# Point mutations in a minibinder against a Bacillales nucleotidyltransferase domain-containing protein

The target is a nucleotidyltransferase domain-containing protein from Bacillales.

Target sequence: MFVLAEETKTSLIATIVQTVDPAFIILFGSFAKERNRPESDLDLAYFSEKALSSYERFELAGELAIITGREVDLVDLKKADTIFTMQIFSQGEPIYVKNQEVWTQQKMRAYSMYATLNEQRKPVLDAIKKRGSVFGHE

Starting binder sequence: PSRLEQLRAIADEYLDLLEARLAASAGDPQISRDRISRATYDLSEFIEVVKKMKGPEALKQALLRRFQSLAAKFSGNPFVADRFRELADLVLAN

Computed backbone of the complex, before any changes:
Amino acid sequence: MFVLAEETKTSLIATIVQTVDPAFIILFGSFAKERNRPESDLDLAYFSEKALSSYERFELAGELAIITGREVDLVDLKKADTIFTMQIFSQGEPIYVKNQEVWTQQKMRAYSMYATLNEQRKPVLDAIKKRGSVFGHE
Amino acid sequence: PSRLEQLRAIADEYLDLLEARLAASAGDPQISRDRISRATYDLSEFIEVVKKMKGPEALKQALLRRFQSLAAKFSGNPFVADRFRELADLVLAN
Repeated sequence: MFVLAEETKTSLIATIVQTVDPAFIILFGSFAKERNRPESDLDLAYFSEKALSSYERFELAGELAIITGREVDLVDLKKADTIFTMQIFSQGEPIYVKNQEVWTQQKMRAYSMYATLNEQRKPVLDAIKKRGSVFGHE
Repeated sequence: PSRLEQLRAIADEYLDLLEARLAASAGDPQISRDRISRATYDLSEFIEVVKKMKGPEALKQALLRRFQSLAAKFSGNPFVADRFRELADLVLAN
């Protein structure tokens, strides 16, 4: 229902790029599904070789919240579990891709790992899908 | 789409990019060597996942045909061609 202005999207991407120089950024959750509400959090995931501390990631999320005017949940894909990572790739929209090779590599790994787990873990997967849009950290 | 159909689409996307990048790096053998070496690692893991799934034969045959085609396409670079032939052999292995 609510769509980010292109200027806002450009600014948030630039801020993430300036801070962590990611290979890609994915918008996921309610915004990617076009089911967001006025108060919905903005759910973003990134993949980067530069590690941020929890404090640094919290500060970055705060900067993004100022830019976007809403709470931002920011996921480091290197720290997310396999099930959540696959959900982000399958349901999210890539809004920035700097390195296409890293993108295709990580996407293939996410789907491969999920396929193995799906054969053995269907009840758990159903429960995970019901949890909502965000949370590499719970 | 079935999990095998999703994996087929993902593999096609990966291989299409790899093919384009190998063609683009034909004038730099070291870049091509580094690129195929990384891809061989990634694709080997992927092939092992595919082989463990139920009913994988259509996907295995598609991968086999694609690797054989890529080995032929890049026959002017024996290192690259050999890596694709090794991947084809891996698809066929028990």

All structures and binding effects described here come from computation, and none has been measured.

## L7N

The first candidate carries L7N, and its predicted binding is far weaker than that of the starting design. In helix 1 of the binder, L7 rests against target Y111, whereas the asparagine variant cannot be placed reliably on the target. A polar amide is probably a poor substitute for leucine beside an aromatic ring. The starting design remains the template, meaning the best design so far, on which the next mutation is made.

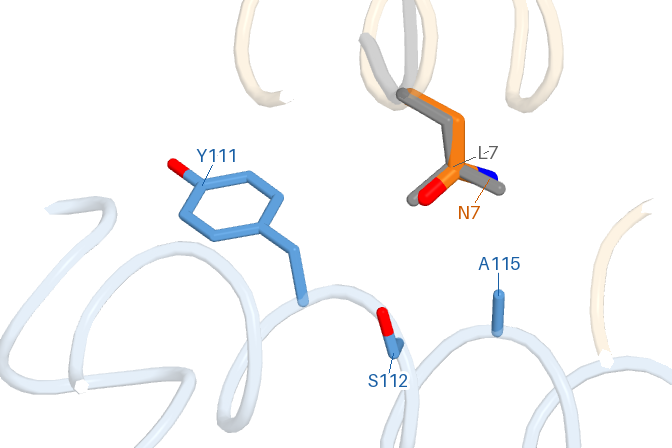
L7N laid onto the template's pose near target Y111, S112 and A115, with the old side chain in gray, the new one in orange and target residues in blue. Throughout, dashed lines are the polar contacts of just the one model drawn; the text goes by what most predictions agree on, which may be fewer bonds.

## R38H

With R38H, predicted binding is much weaker. R38, in binder helix 2, only grazes target Q105, and the histidine candidate has no dependable bound model. So marginal a contact does not explain so large a loss, and the template is unchanged.

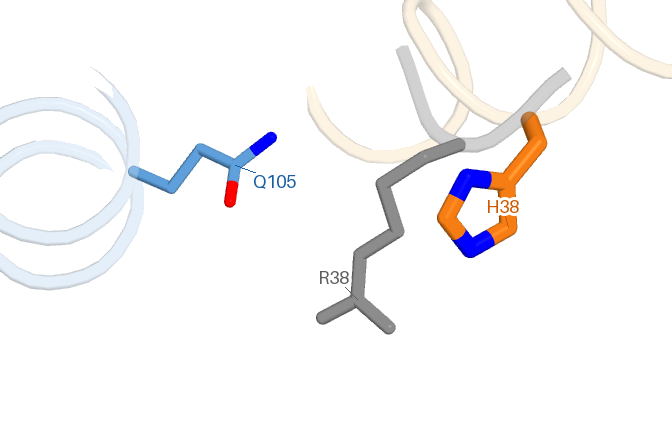
R38H shown with target Q105.

## L17V

L17V gives stronger predicted binding. From helix 1, valine meets the same target residues as leucine: Q100, E101 and T104. Elsewhere, binder R35 gains packing against target E101, and binder V49 against target A115. The shorter side chain may let the binder settle more closely. This candidate becomes the template.

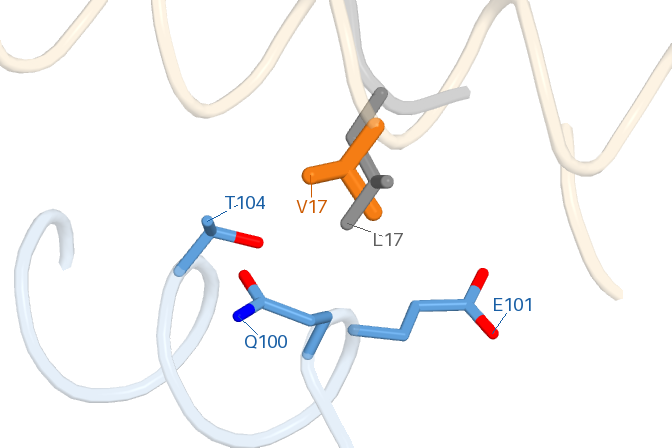
L17V beside target Q100, E101 and T104.

## R38Q

R38Q leaves predicted binding about the same. In the current template R38 packs against target Q105, while glutamine only brushes Q105 and R109. Binder D42 gains a hydrogen bond to target Q105 and a salt bridge with R109, and binder K52 reaches target E119, which may offset the looser contact. The mutation is not kept.

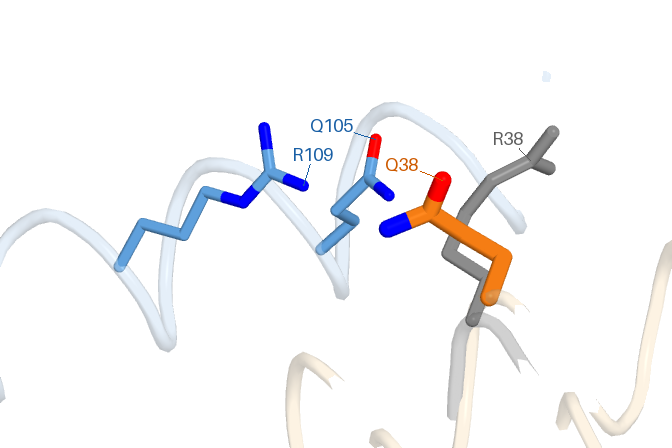
R38Q with target Q105 and R109.

## R35K

Predicted binding is far weaker with R35K. The helix 2 arginine packs against target E101 and forms a salt bridge with it, but lysine holds no stable contact with the target. Since the charge is preserved, the pairing probably depends on the reach and broad guanidinium group of arginine. The template retains R35.

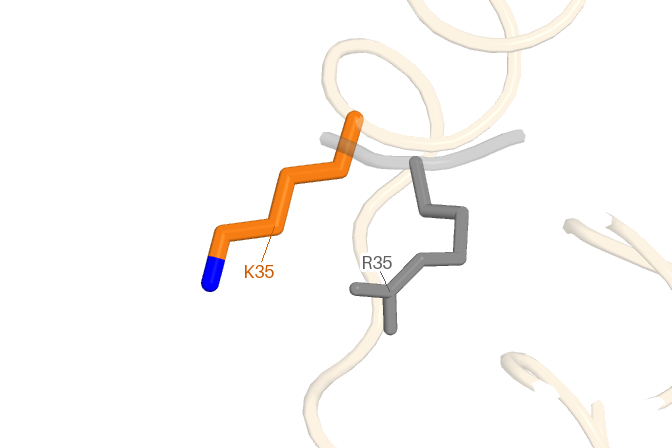
R35K with the old binder laid onto the new pose and no target residue near enough to draw.

## D42G

The D42G candidate is predicted to bind much more weakly. D42 in helix 2 lightly touches target Q105 and M108, and glycine keeps only a faint contact with M108. Binder R35 also loses its packing and salt bridge with target E101, and binder V49 leaves target A115. Glycine's flexibility may unsettle the helix that carries both residues, and the mutation is discarded.

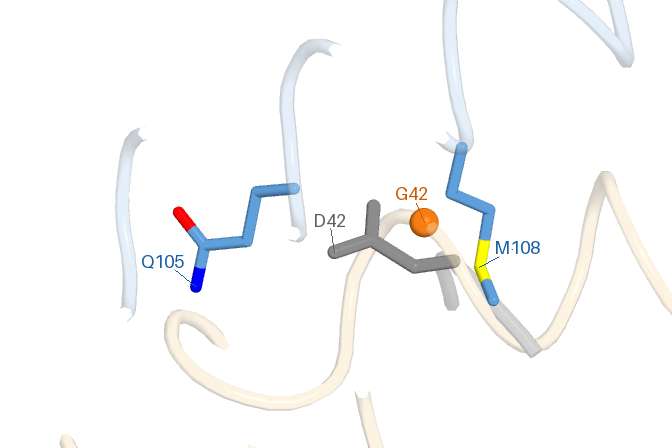
D42G near target Q105 and M108.

## Y14Q

Y14Q makes predicted binding weaker. The helix 1 tyrosine lies across target T104, Q105 and M108, and glutamine retains T104 and M108 but misses Q105. A smaller, polar side chain plausibly offers less nonpolar surface to the target methionine. Y14 stays in the template.

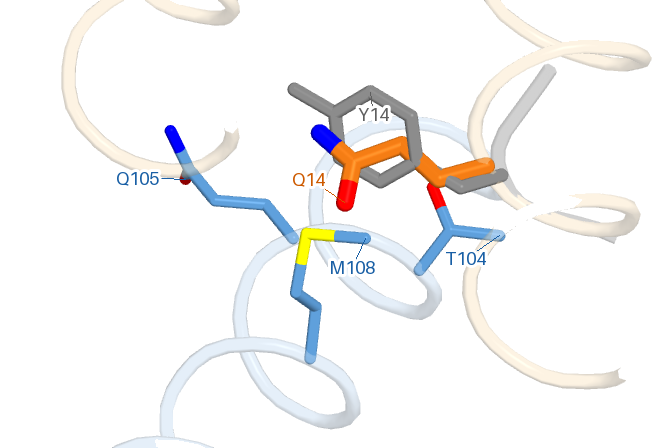
Y14Q with target T104, Q105 and M108.

## I10F

For I10F, predicted binding is far weaker. I10 in helix 1 sits against target K107, M108 and Y111, and no trustworthy bound arrangement emerges with phenylalanine. Both side chains are hydrophobic, so the likely difficulty is fitting a bulky ring among these residues. The candidate is set aside.

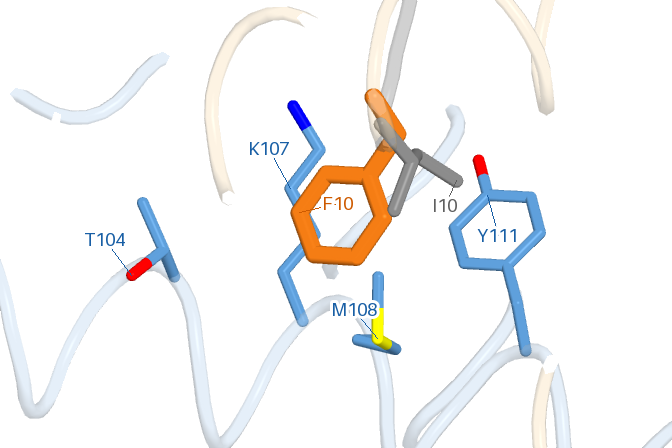
I10F laid onto the template's pose, with target T104, K107, M108 and Y111.

## R21F

R21F results in much weaker predicted binding. The helix 1 arginine lies against target E101, while the phenylalanine candidate cannot be positioned with confidence. Replacing a positive group with a nonpolar ring probably leaves this acidic part of the target poorly matched. R21 is retained.

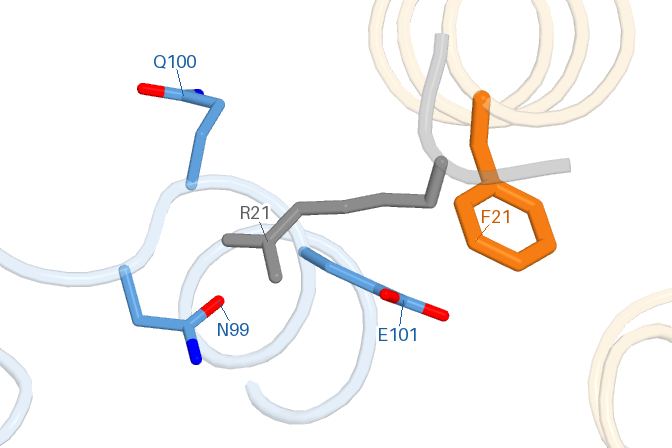
R21F near target N99, Q100 and E101.

## E45Y

Predicted binding is essentially unchanged by E45Y. The helix 2 glutamate just reaches target S112, whereas tyrosine packs against S112 and M113 and hydrogen-bonds to T116. Binder V49, however, loses its contact with target A115, so gain and loss may cancel. The template keeps E45.

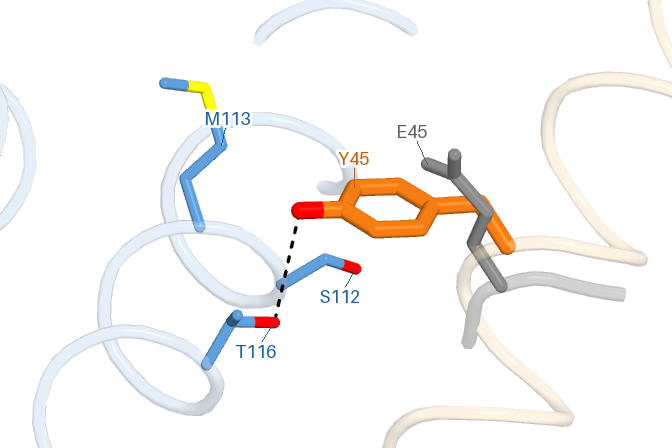
E45Y with target S112, M113 and T116.

## V17Y

With V17Y, the binder is predicted to bind far more weakly. Tyrosine keeps valine's contacts with target Q100 and E101 but loses T104. Binder R38 gains a hydrogen bond to target Q105, yet the packing that arrived with L17V, of binder R35 on target E101 and binder V49 on target A115, disappears. The large ring may prevent close seating, and valine stays.

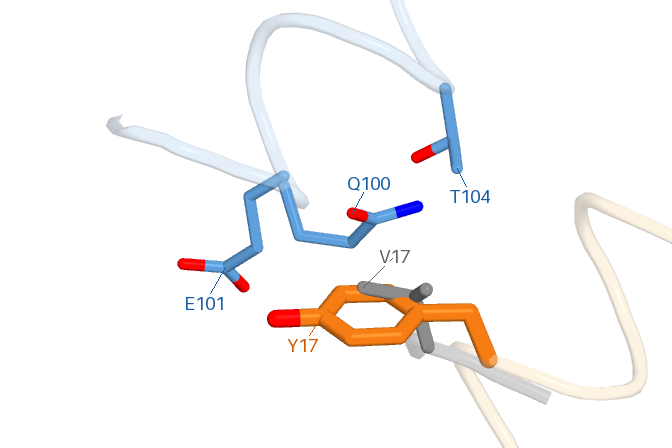
V17Y beside target Q100, E101 and T104.

## R3L

Predicted binding is stronger with R3L. Arginine at this early position of helix 1 has no lasting target contact, but leucine packs against target Y114 and A115, a patch that appears to suit a nonpolar side chain. Binder Q6 gains a hydrogen bond to target Y111 and binder M53 meets target E119, although binder V49 loses target S112. R3L joins L17V in the template.

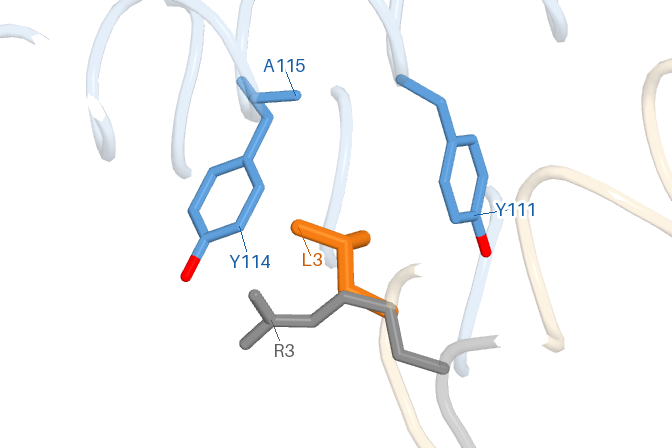
R3L with target Y111, Y114 and A115.

## F46H

F46H has little effect on predicted binding. In helix 2, histidine rests on target M108 as phenylalanine does. Binder L7 and V49 gain contact with target S112, and binder D42 hydrogen-bonds to target Q105. In exchange, binder E13 loses its bonds to target W103 and K107, and binder V17 loses target T104. These shifts seem to balance, and the mutation is not adopted.

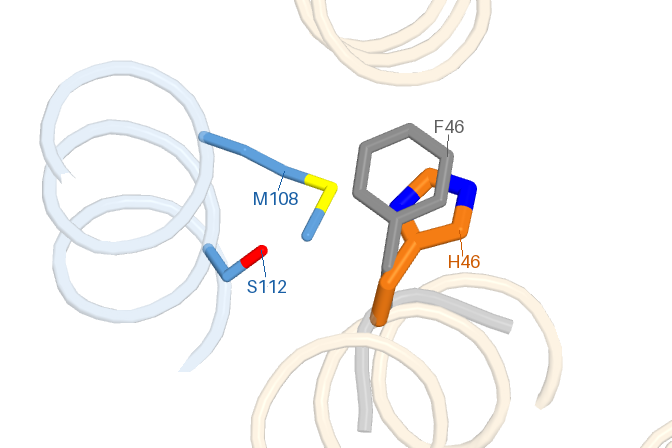
F46H near target M108 and S112.

## R38Y

The R38Y candidate is about level with the template in predicted binding. Tyrosine gives up arginine's packing against target Q105 without finding another stable partner, and binder R35 loses its packing and salt bridge with target E101. The contacts do not explain why this is tolerated when histidine is not. R38 remains.

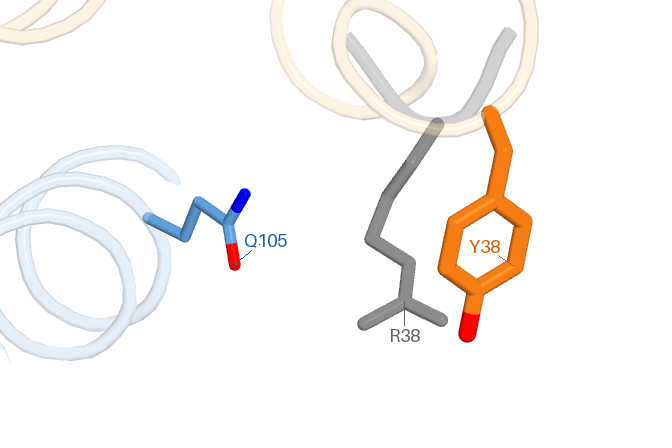
R38Y shown with target Q105.

## V17N

After V17N, predicted binding is roughly the same. Asparagine contacts target Q100 and T104 but, unlike valine, not E101, and binder R35 also parts from E101. Taken with leucine and tyrosine, this suggests that small size matters more than hydrophobicity at binder position 17. The template keeps valine.

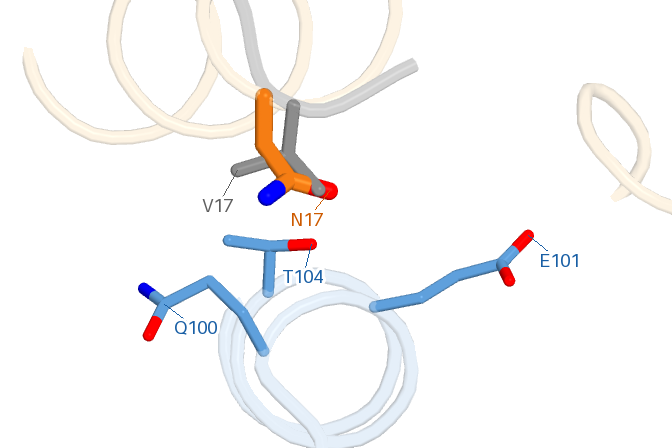
V17N beside target Q100, E101 and T104.

## I10V

I10V yields stronger predicted binding. Valine touches target K107, M108 and Y111 just as isoleucine does, so the contacts alone do not account for the gain. Together with I10F, the result suggests a tight site where one less carbon eases the fit. I10V is carried forward with R3L and L17V.

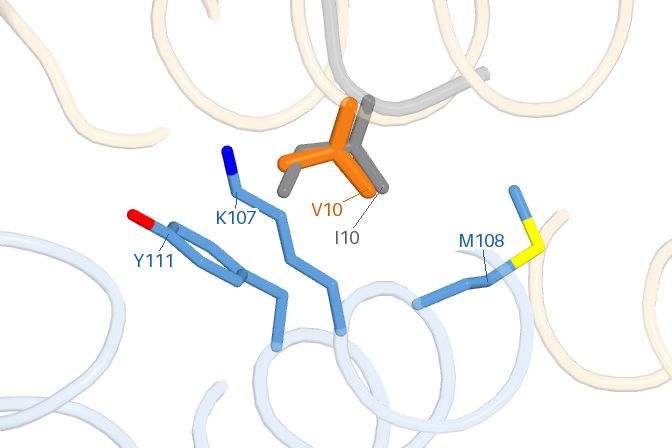
I10V with target K107, M108 and Y111.

## F46Y

Predicted binding holds about steady with F46Y. Phenylalanine's packing on target M108 gives way to a glancing contact between tyrosine and target S112. Binder D42 gains a hydrogen bond to target Q105 and a salt bridge with R109, while binder E13 loses the corresponding bonds to target W103 and K107. One set of polar contacts may substitute for the other. F46 is retained.

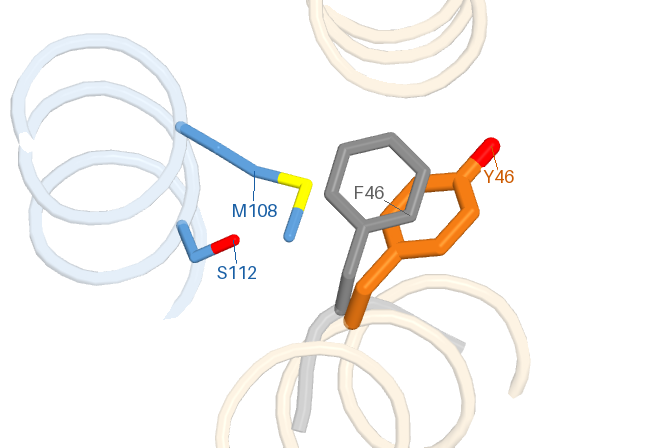
F46Y near target M108 and S112.

## Y14M

Y14M produces no clear change in predicted binding. Methionine keeps tyrosine's contacts with target T104 and M108 but not Q105. Binder R38 also leaves Q105, while binder D42 hydrogen-bonds to it and gains packing and a salt bridge with target R109. Glutamine at position 14 touches the same residues as methionine yet fares worse, so nonpolar character or the added D42 contacts may make the difference. The mutation is not kept.

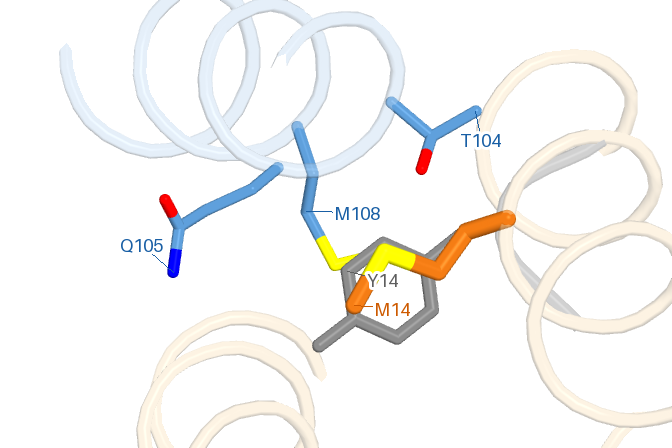
Y14M with target T104, Q105 and M108.

## The design with R3L, I10V and L17V

The best candidate overall combines R3L, I10V and L17V. Its predicted binding is far stronger than that of the starting design, and its interface is modelled with confidence.

Final binder sequence: PSLLEQLRAVADEYLDVLEARLAASAGDPQISRDRISRATYDLSEFIEVVKKMKGPEALKQALLRRFQSLAAKFSGNPFVADRFRELADLVLAN

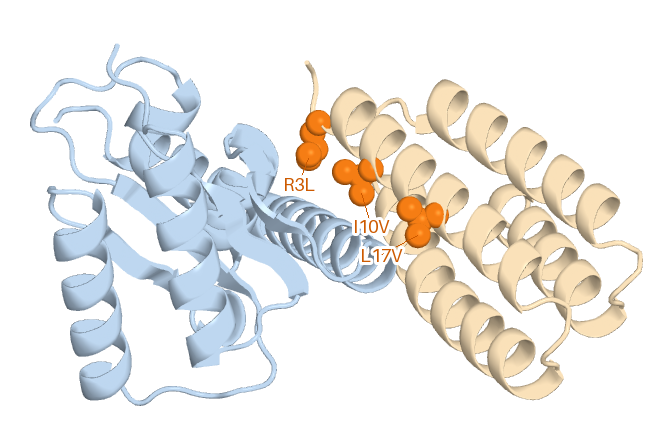
The whole final complex, with the target in pale blue, the binder in pale orange and side chains that differ from the start as orange spheres.

The predictions favor a binder whose first helix lays compact, mostly nonpolar side chains along the target's helical surface from Q100 to A115. Binder L3 covers target Y114 and A115, binder L7 meets target Y111, and valines suit binder positions 10 and 17. Around target M108, binder L43 is joined by tyrosine or methionine at position 14 and a ring at position 46, where phenylalanine, histidine and tyrosine fare alike.

Polar contacts flank this core. The models favor arginines at binder positions 21 and 35 facing target E101, although some candidates lose the R35 salt bridge without penalty. Binder Q6 bonds to target Y111 and binder E13 to target W103 and K107, but neither position is tested by mutation.

The changes that the predictions disfavor are large rings at binder positions 10, 17 and 21, polar amides at 7 and 14, lysine at 35, histidine at 38 and glycine at 42. Extra contacts alone do not ensure stronger predicted binding, which here comes from trimming side chains already at the interface and giving the target's Y114 and A115 a nonpolar partner.